# Fitting a nanobody to a bacterial growth inhibitor

How can a binder cover a greasy surface that is ringed with charge? This site on a growth inhibitor from the Terrabacteria group has leucine, valine and tryptophan on its strands, with arginines and lysines close by. Burying nonpolar groups is generally favorable, but stripping water from a charge is costly unless it finds a partner.

The target sequence: MMISSKPSIGDIWLAWVEFADHPNVGKVRPVVVIDVQNDTCTVVAAKITSKNLEVDSSGKCIPILDWATYGLRRPSYIRLDQKLELSFEKLLRDAPIGRLSRIYLDVISDALNNL

The starting nanobody: QVQLVESGGGLVQAGGSLRLSCAASGLTSSILIMAWFRRAPGKEREFVAAILWRPGITYYADSVKGRFTISRDHAKNTVSLQMNSLRPEDTAVYYCAADDNFYYDGDLEEKSFRYWGQGTRVTVSA

Backbone model:
Amino acid sequence: MMISSKPSIGDIWLAWVEFADHPNVGKVRPVVVIDVQNDTCTVVAAKITSKNLEVDSSGKCIPILDWATYGLRRPSYIRLDQKLELSFEKLLRDAPIGRLSRIYLDVISDALNNL
Amino acid sequence: QVQLVESGGGLVQAGGSLRLSCAASGLTSSILIMAWFRRAPGKEREFVAAILWRPGITYYADSVKGRFTISRDHAKNTVSLQMNSLRPEDTAVYYCAADDNFYYDGDLEEKSFRYWGQGTRVTVSA
């Protein structure tokens, strides 16, 4: 019997992220859940990117140094400048690929409060 | 943890049709993508078609577009490949593949897939 996970803050999910100007065209992309809105079945999530060319040094791009621990396939960065509101239906799989440690959650919280 | 079993291979004349099936079992709740690859005699395994389990987006190799259709059945945990207008160059062992941690940022390559079936042979005679 399979058990579906509900999203929780700190989860890393794979998500179907549509391009803004092209409905039904998108990418499967890892995201980290920052907030859960159970009343609307949505999450606020930050994109995770993997290439140096997508890394911004604005202080809102957090490297995930131990990326493999969290189910990621390559060196990765949390983009707090690239947040999304996603319905639960856009979260792929029935479970996250990993879950960030409290250290990362504290870093994220500090970065968001420094706005 | 995921086992894949292909079926439906056989001998068919050129211009004919054949439908392959792949049943997934085990820890299938995390399957994100399923695909078909094929290996012709003396050649490397090559991509044929893929489908995201949700939202159902499909991908095809150029050589099969318009002739092959990939589809999925959530209730049976199966993926199918309907192969029409078969040609002798479609002769190959066809393999079902799946992955539970795919995020697409390049070509669909065999090294992107963790789980593999044993293959089913398709022979297209002239």

All structures and binding outcomes here are computed predictions rather than laboratory measurements. Residues are numbered sequentially along each chain, without an antibody numbering scheme.

At the start, the binder's CDR1 loop rests on target Leu92 and Arg93, CDR2 covers target Trp16, and CDR3 gathers around target Arg73. Every swap is made in the binder, and each design is compared with its parent, the best design so far.

## Arg54 to Tyr and Asp100 to Tyr

How do Arg54 to Tyr and Asp100 to Tyr look for binding? Very poor; predicted binding deteriorates sharply. In the parent, Arg54 hydrogen-bonds to the backbone of target Glu89 and Leu91, and binder Asp100 uses its backbone to bond with target Arg93. The new design cannot be placed reliably, and neither swap can be blamed alone.

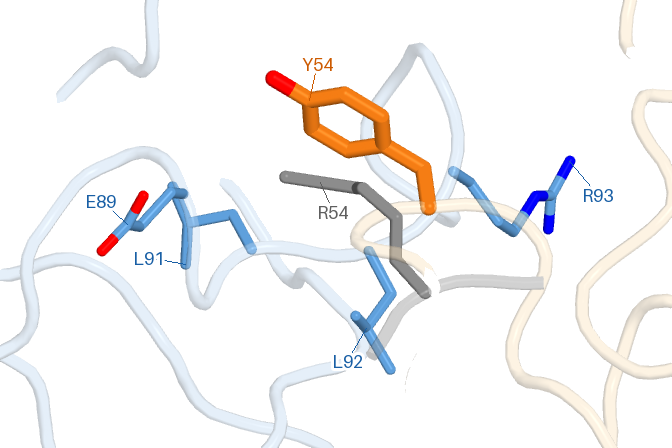
Arg54 to Tyr, with the old side chain gray, the new one orange, and target Glu89, Leu91, Leu92 and Arg93 blue. Here and below, any dashes link polar atoms that lie close in one sampled model; some don't hold up in repeat predictions, and the text doesn't count them.

## Tyr104 to Asp

Would Tyr104 to Asp be considered an affinity-maturing change? Yes, predicted affinity improves. The tyrosine only grazes target Val28, whereas the aspartate pairs with it backbone to backbone. Binder Ser29 also gains a hydrogen bond to target Asp94. A small acidic side chain probably lets the loop settle against this basic strand. This design becomes the parent.

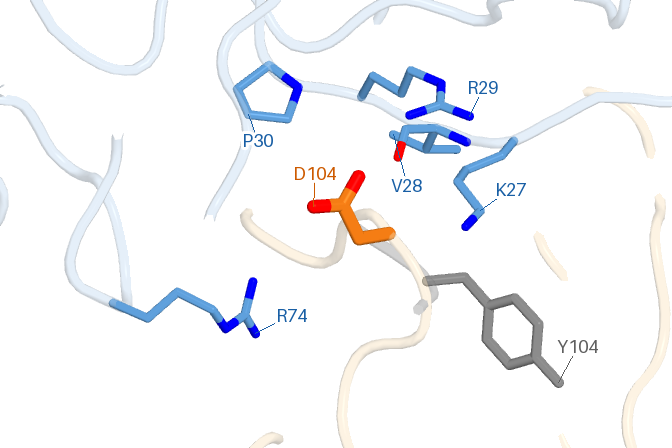
Tyr104 to Asp beside target Lys27, Val28 and Arg29.

## Tyr103 to Met

Does binding rise after Tyr103 to Met? No, it is predicted to fall steeply. The tyrosine touches target Leu14, Val28, Pro30, Arg73 and Arg74 and hydrogen-bonds to the Arg73 backbone. Methionine reaches only target Pro30, Leu72 and Arg73, and the binder shifts. A flexible chain apparently cannot replace the ring and its hydroxyl.

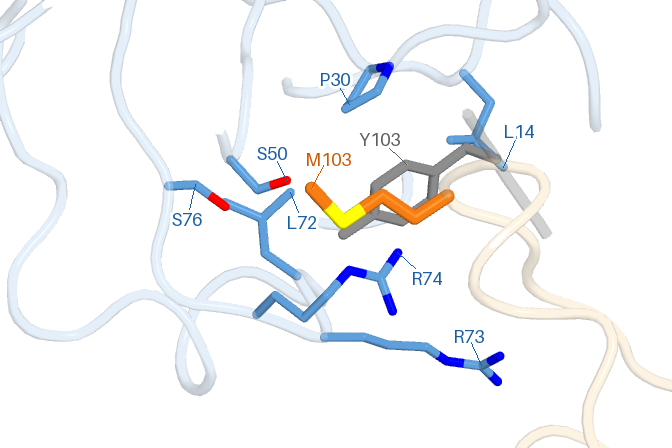
Tyr103 to Met among target Leu14, Pro30, Leu72 and Arg73.

## Leu32 to Val and Asn101 to Tyr

What is the outlook for Leu32 to Val with Asn101 to Tyr? Poor; modelled binding deteriorates. Valine loses touch with target Leu14. The new tyrosine trades hydrogen bonds to target Gly71 and Arg73 for packing against Leu14 and Ile97. Binder Tyr103 meanwhile loses target Leu14, suggesting that the rings compete.

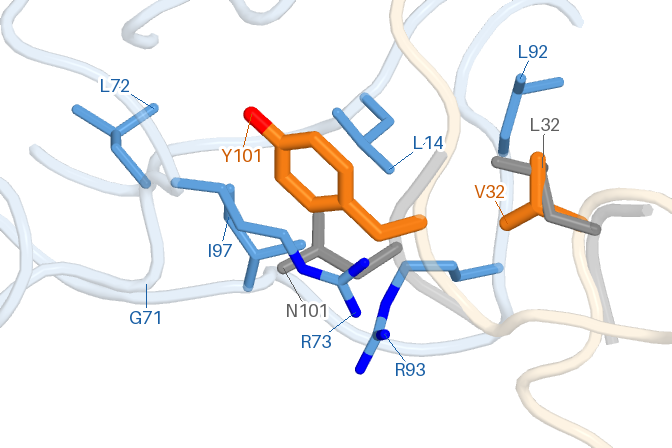
Leu32 to Val and Asn101 to Tyr around target Leu14, Arg73 and Leu92.

## Asn101 to Tyr

Would Asn101 to Tyr alone mature affinity? No, it erodes predicted affinity severely. The new ring takes up target Leu14 and a hydrogen bond to the Arg73 backbone, both of which binder Tyr103 loses. Competition again seems likely. Val32 appears to soften the loss in the previous design, though the contacts do not establish how.

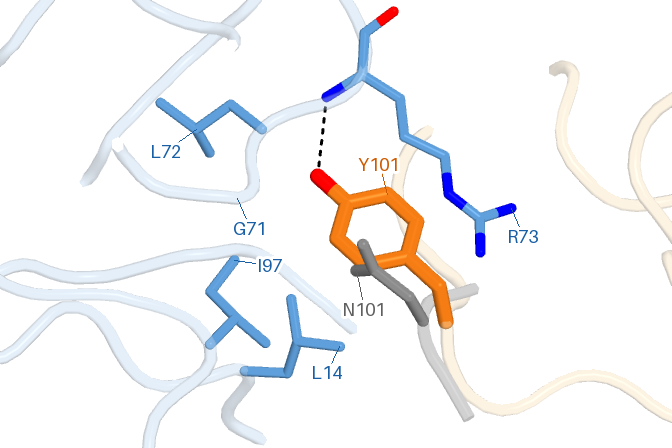
Asn101 to Tyr near target Leu14, Arg73 and Ile97.

## Tyr103 to Leu and Ser112 to Leu

Is binding stronger after Tyr103 to Leu and Ser112 to Leu? No, it is predicted to be far weaker, with no dependable bound arrangement. Losing the tyrosine's broad packing may matter, but binder Ser112, whose backbone bonds to target Arg73, changes too.

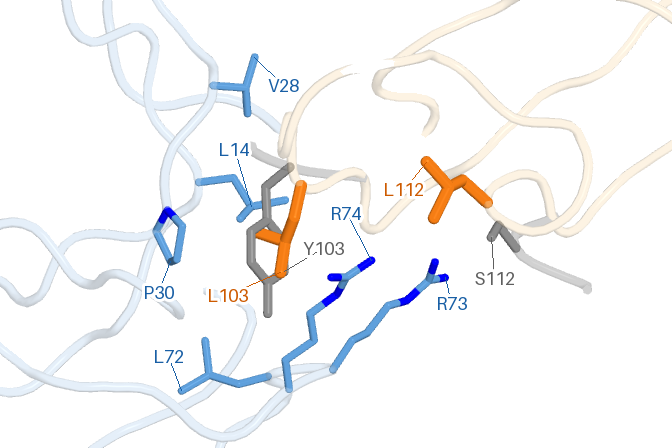
Tyr103 to Leu and Ser112 to Leu with target Pro30, Arg73 and Arg74.

## Tyr103 to Asp

How does Tyr103 to Asp look for binding? Unfavorable; computed binding weakens. Aspartate forms a salt bridge with target Arg74 and stays against Val28 and Pro30, but gives up Leu14 and Arg73. The charge pair seems to repay only part of the lost packing.

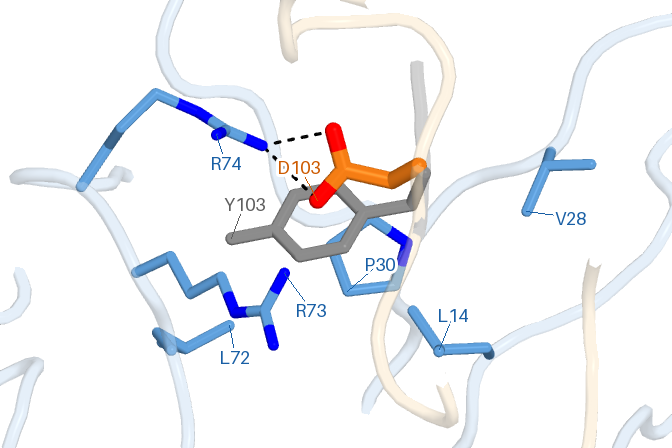
Tyr103 to Asp near target Leu14, Pro30 and Arg74.

## Pro55 to Leu and Ile57 to Phe

Do Pro55 to Leu and Ile57 to Phe count as affinity-maturing? No, expected affinity declines. Both positions still touch target Trp16, and the leucine adds Leu92, while binder Ser29 lets go of target Asp94. These contacts do not clearly explain the decline.

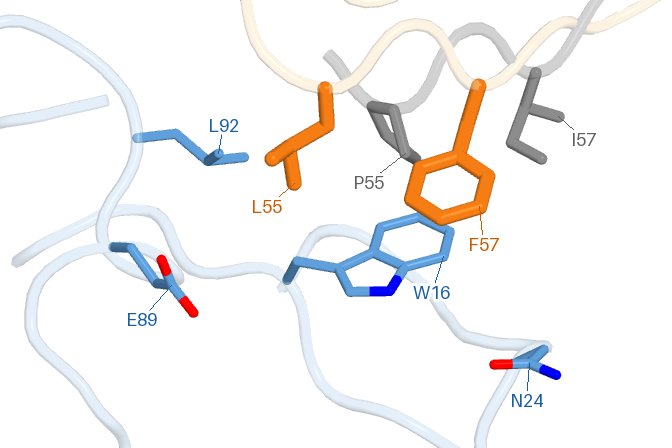
Pro55 to Leu and Ile57 to Phe beside target Trp16 and Leu92.

## Leu32 to Glu and Arg54 to Leu

Does binding rise after Leu32 to Glu and Arg54 to Leu? No, predicted binding falls a long way, and the binder's placement becomes uncertain. Glutamate puts a charge where leucine lies against target Leu14, Leu92 and Arg93, while the other swap removes the group that bonds to the backbone of target Glu89. Either could be costly.

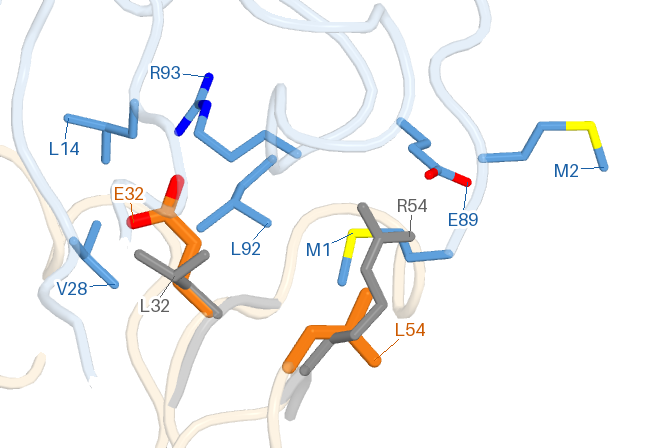
Leu32 to Glu and Arg54 to Leu, laid onto the parent's pose near target Leu14, Glu89 and Leu92.

## Asn101 to Tyr and Tyr103 to Asp

How do Asn101 to Tyr and Tyr103 to Asp look together? Promising: predicted binding improves, although each swap loses on its own. Tyr101 now covers target Leu14, Arg73 and Ile97, while binder Asp103 touches target Pro30 and pairs with Arg74.

The likely explanation is that this patch suits a single ring. Removing the old tyrosine relieves the competition, the new one restores the packing, and the aspartate adds a salt bridge. Both swaps pass into the new parent.

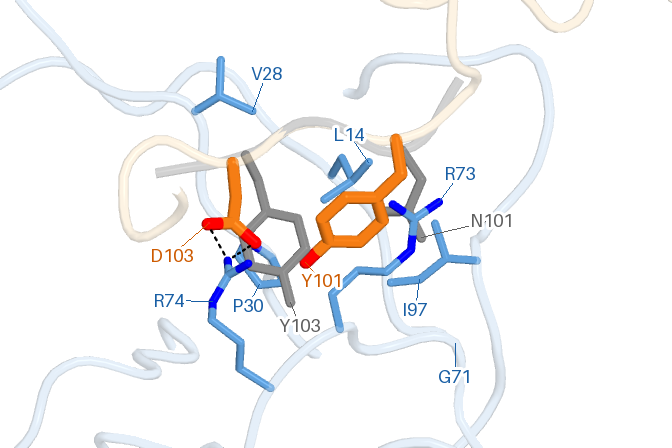
Asn101 to Tyr and Tyr103 to Asp against target Leu14, Arg73, Arg74 and Ile97.

## Leu52 to Ile and Pro55 to Ile

Would Leu52 to Ile with Pro55 to Ile mature affinity? Yes, modelled affinity increases. Ile52 sits against target Val28, which the leucine only brushes, and binder Ile55 extends the proline's contact with target Trp16 to Leu92. Binder Arg54 also moves from target Glu89 to Leu92 and Arg93. A closer nonpolar fit probably helps, though neither swap is isolated. This design becomes the parent.

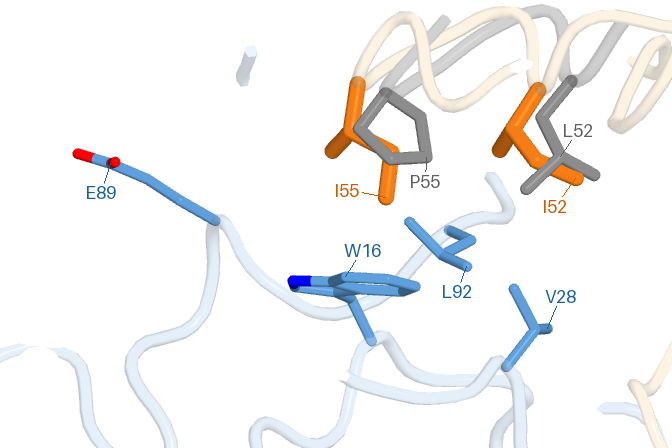
Leu52 to Ile and Pro55 to Ile with target Trp16, Val28 and Leu92.

## Arg54 to Leu and Tyr59 to Leu

Does binding climb after Arg54 to Leu and Tyr59 to Leu? No, predicted binding drops sharply, and no trustworthy complex emerges. Leucine cannot reproduce the arginine's salt bridge with target Asp94 or its hydrogen bond to the Arg93 backbone. Binder Tyr59 hardly meets target Val28, so losing the arginine is the likelier, though unproven, cause.

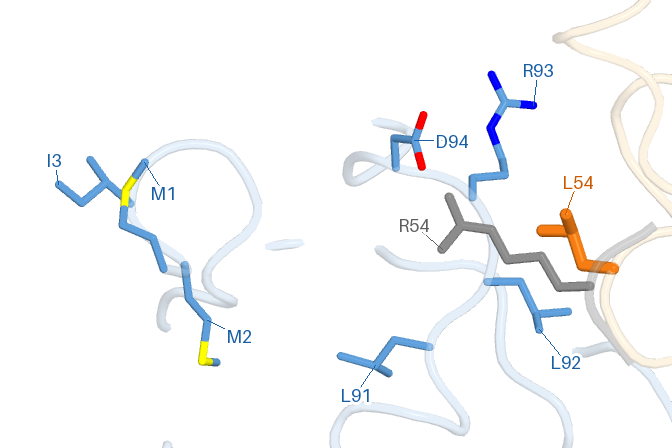
Arg54 to Leu beside target Leu92, Arg93 and Asp94.

## Leu32 to Val

How does Leu32 to Val look in this parent? Unremarkable, with predicted binding about the same. Valine keeps target Leu14 and Arg93 but loses Leu92, so a smaller nonpolar group seems tolerable. The parent retains its leucine.

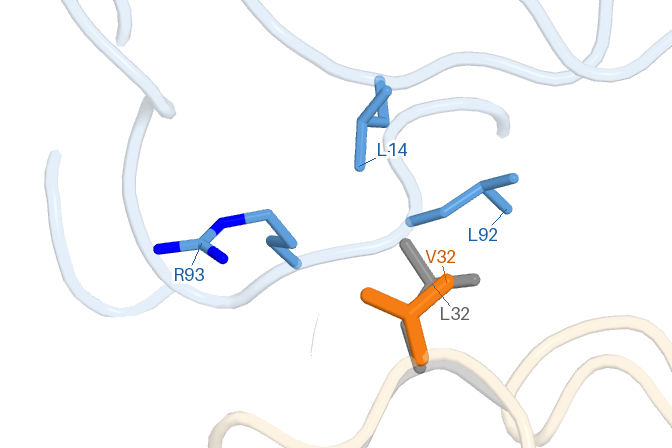
Leu32 to Val near target Leu14, Leu92 and Arg93.

## Asp104 to Met and Asp105 to Tyr

Would Asp104 to Met with Asp105 to Tyr be affinity-maturing? No, computed affinity erodes. Methionine preserves the backbone pairing with target Val28 but lacks the aspartate's additional hydrogen bond there. Tyrosine packs against target Thr49, Ser50 and Arg74, yet replaces a salt bridge to Arg29 with a hydrogen bond. This basic region probably favors the acids.

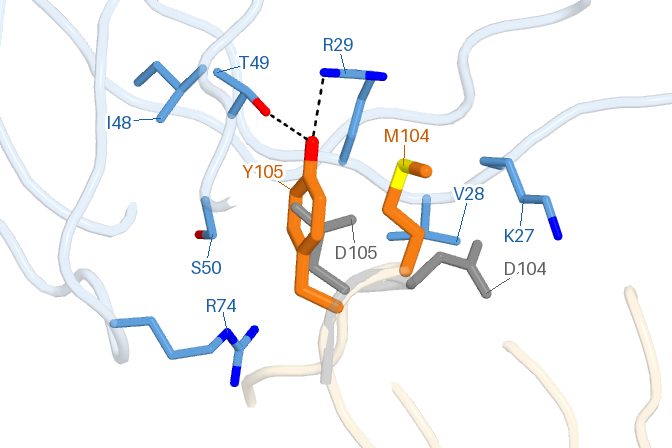
Asp104 to Met and Asp105 to Tyr among target Val28, Arg29, Thr49 and Ser50.

## Ile52 to Trp and Asp104 to Met

Does binding rise after Ile52 to Trp and Asp104 to Met? No, it is expected to fall heavily. Both original residues engage target Val28. Tryptophan may crowd that spot while methionine removes a useful charge, but without a reliable structure this remains conjecture.

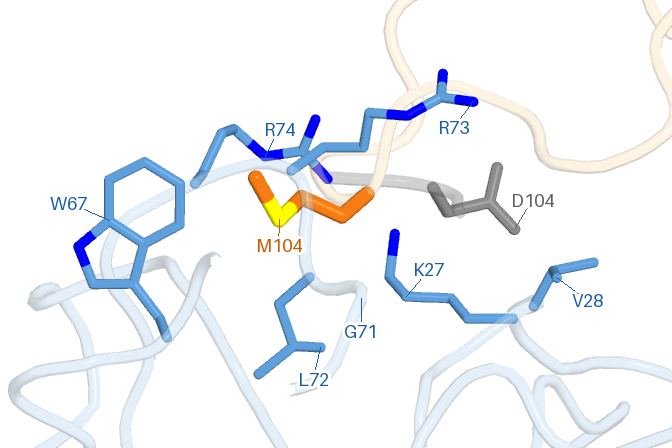
Asp104 to Met, laid onto the parent's pose near target Lys27 and Val28.

## Ile52 to Asn and Tyr101 to Leu

What is the outlook for Ile52 to Asn with Tyr101 to Leu? Bleak; predicted binding deteriorates greatly, and the binder finds no convincing position. A polar amide replaces the nonpolar partner of target Val28, and the ring covering target Leu14, Arg73 and Ile97 disappears. Both losses may contribute.

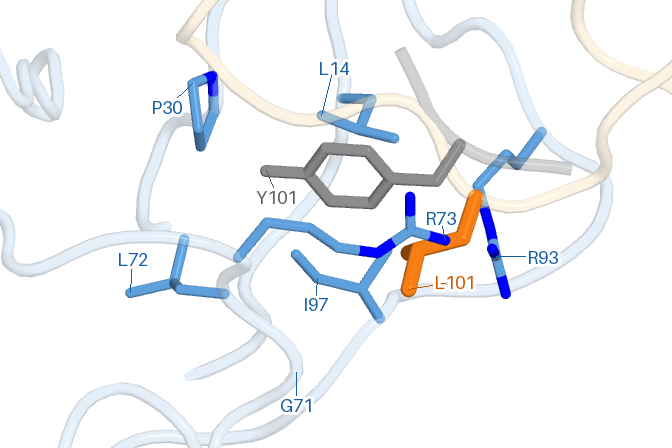
Tyr101 to Leu, laid onto the parent's pose near target Leu14, Arg73 and Ile97.

## Ile52 to Thr and Asp103 to Glu

Would Ile52 to Thr and Asp103 to Glu mature affinity? No, they erode predicted affinity badly. Threonine loses target Val28 and only skims Leu92. Glutamate keeps the salt bridge to target Arg74, but binder Asp105 switches from target Arg29 to Lys27. Lost packing, a disturbed loop or both could be responsible.

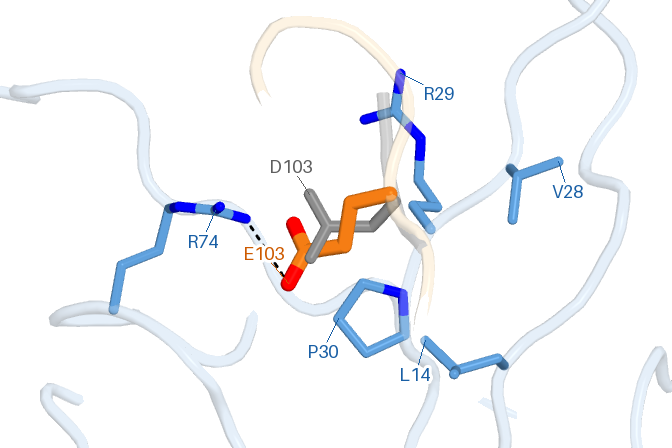
Asp103 to Glu beside target Arg29, Pro30 and Arg74.

## Ile52 to Phe and Asp103 to Phe

Is binding stronger after Ile52 to Phe and Asp103 to Phe? No, modelled binding is far weaker. Position 52 still touches target Val28. Binder Phe103 spreads onto target Ile48, Thr49 and Ser50 but forfeits the Arg74 salt bridge, and binder Tyr101 loses target Leu14. Neighboring rings may again be interfering.

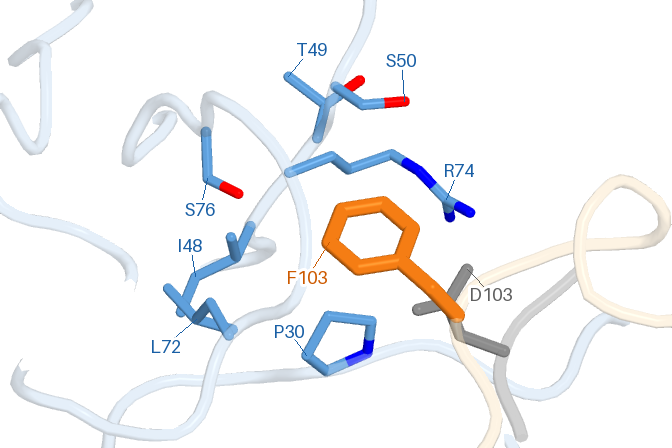
Asp103 to Phe among target Pro30, Ile48, Thr49 and Arg74.

## What this target asks of a binder

The best design carries Leu52 to Ile, Pro55 to Ile, Asn101 to Tyr, Tyr103 to Asp and Tyr104 to Asp, and is predicted to bind far better than the starting nanobody.

Its sequence: QVQLVESGGGLVQAGGSLRLSCAASGLTSSILIMAWFRRAPGKEREFVAAIIWRIGITYYADSVKGRFTISRDHAKNTVSLQMNSLRPEDTAVYYCAADDYFDDDGDLEEKSFRYWGQGTRVTVSA

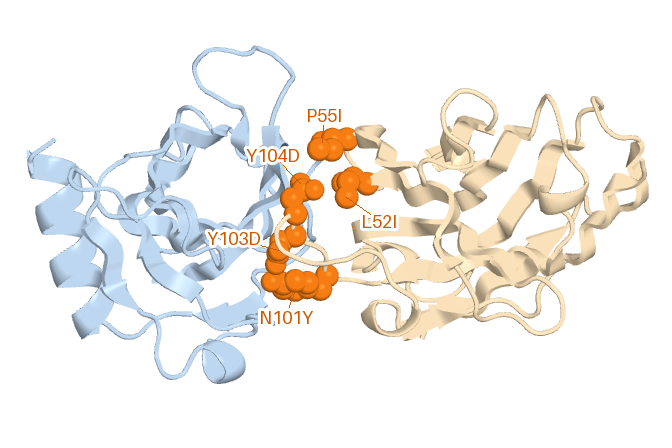
The final complex, with the target pale blue, the binder pale orange and the changed side chains as orange spheres.

In CDR3, the predictions favor one tyrosine over target Leu14 and Arg73, best placed at binder position 101 provided that 103 becomes aspartate and meets target Arg74. They also favor aspartates at binder positions 104 and 105, facing the backbone of target Val28 and the charge of Arg29.

Elsewhere, they favor medium-sized aliphatic groups: isoleucines at binder positions 52, 55 and 57 across target Val28, Trp16 and Leu92, and leucine or valine at binder position 32. Binder Arg54 appears worth keeping beside target Arg93 and Asp94, although all the CDR2 evidence comes from paired swaps.

The predictions discourage rings at both 101 and 103, stripping the acids from CDR3, and designs with bulky or polar residues at 52. They also favor judging neighbors together, since swaps that lose separately can succeed as a pair.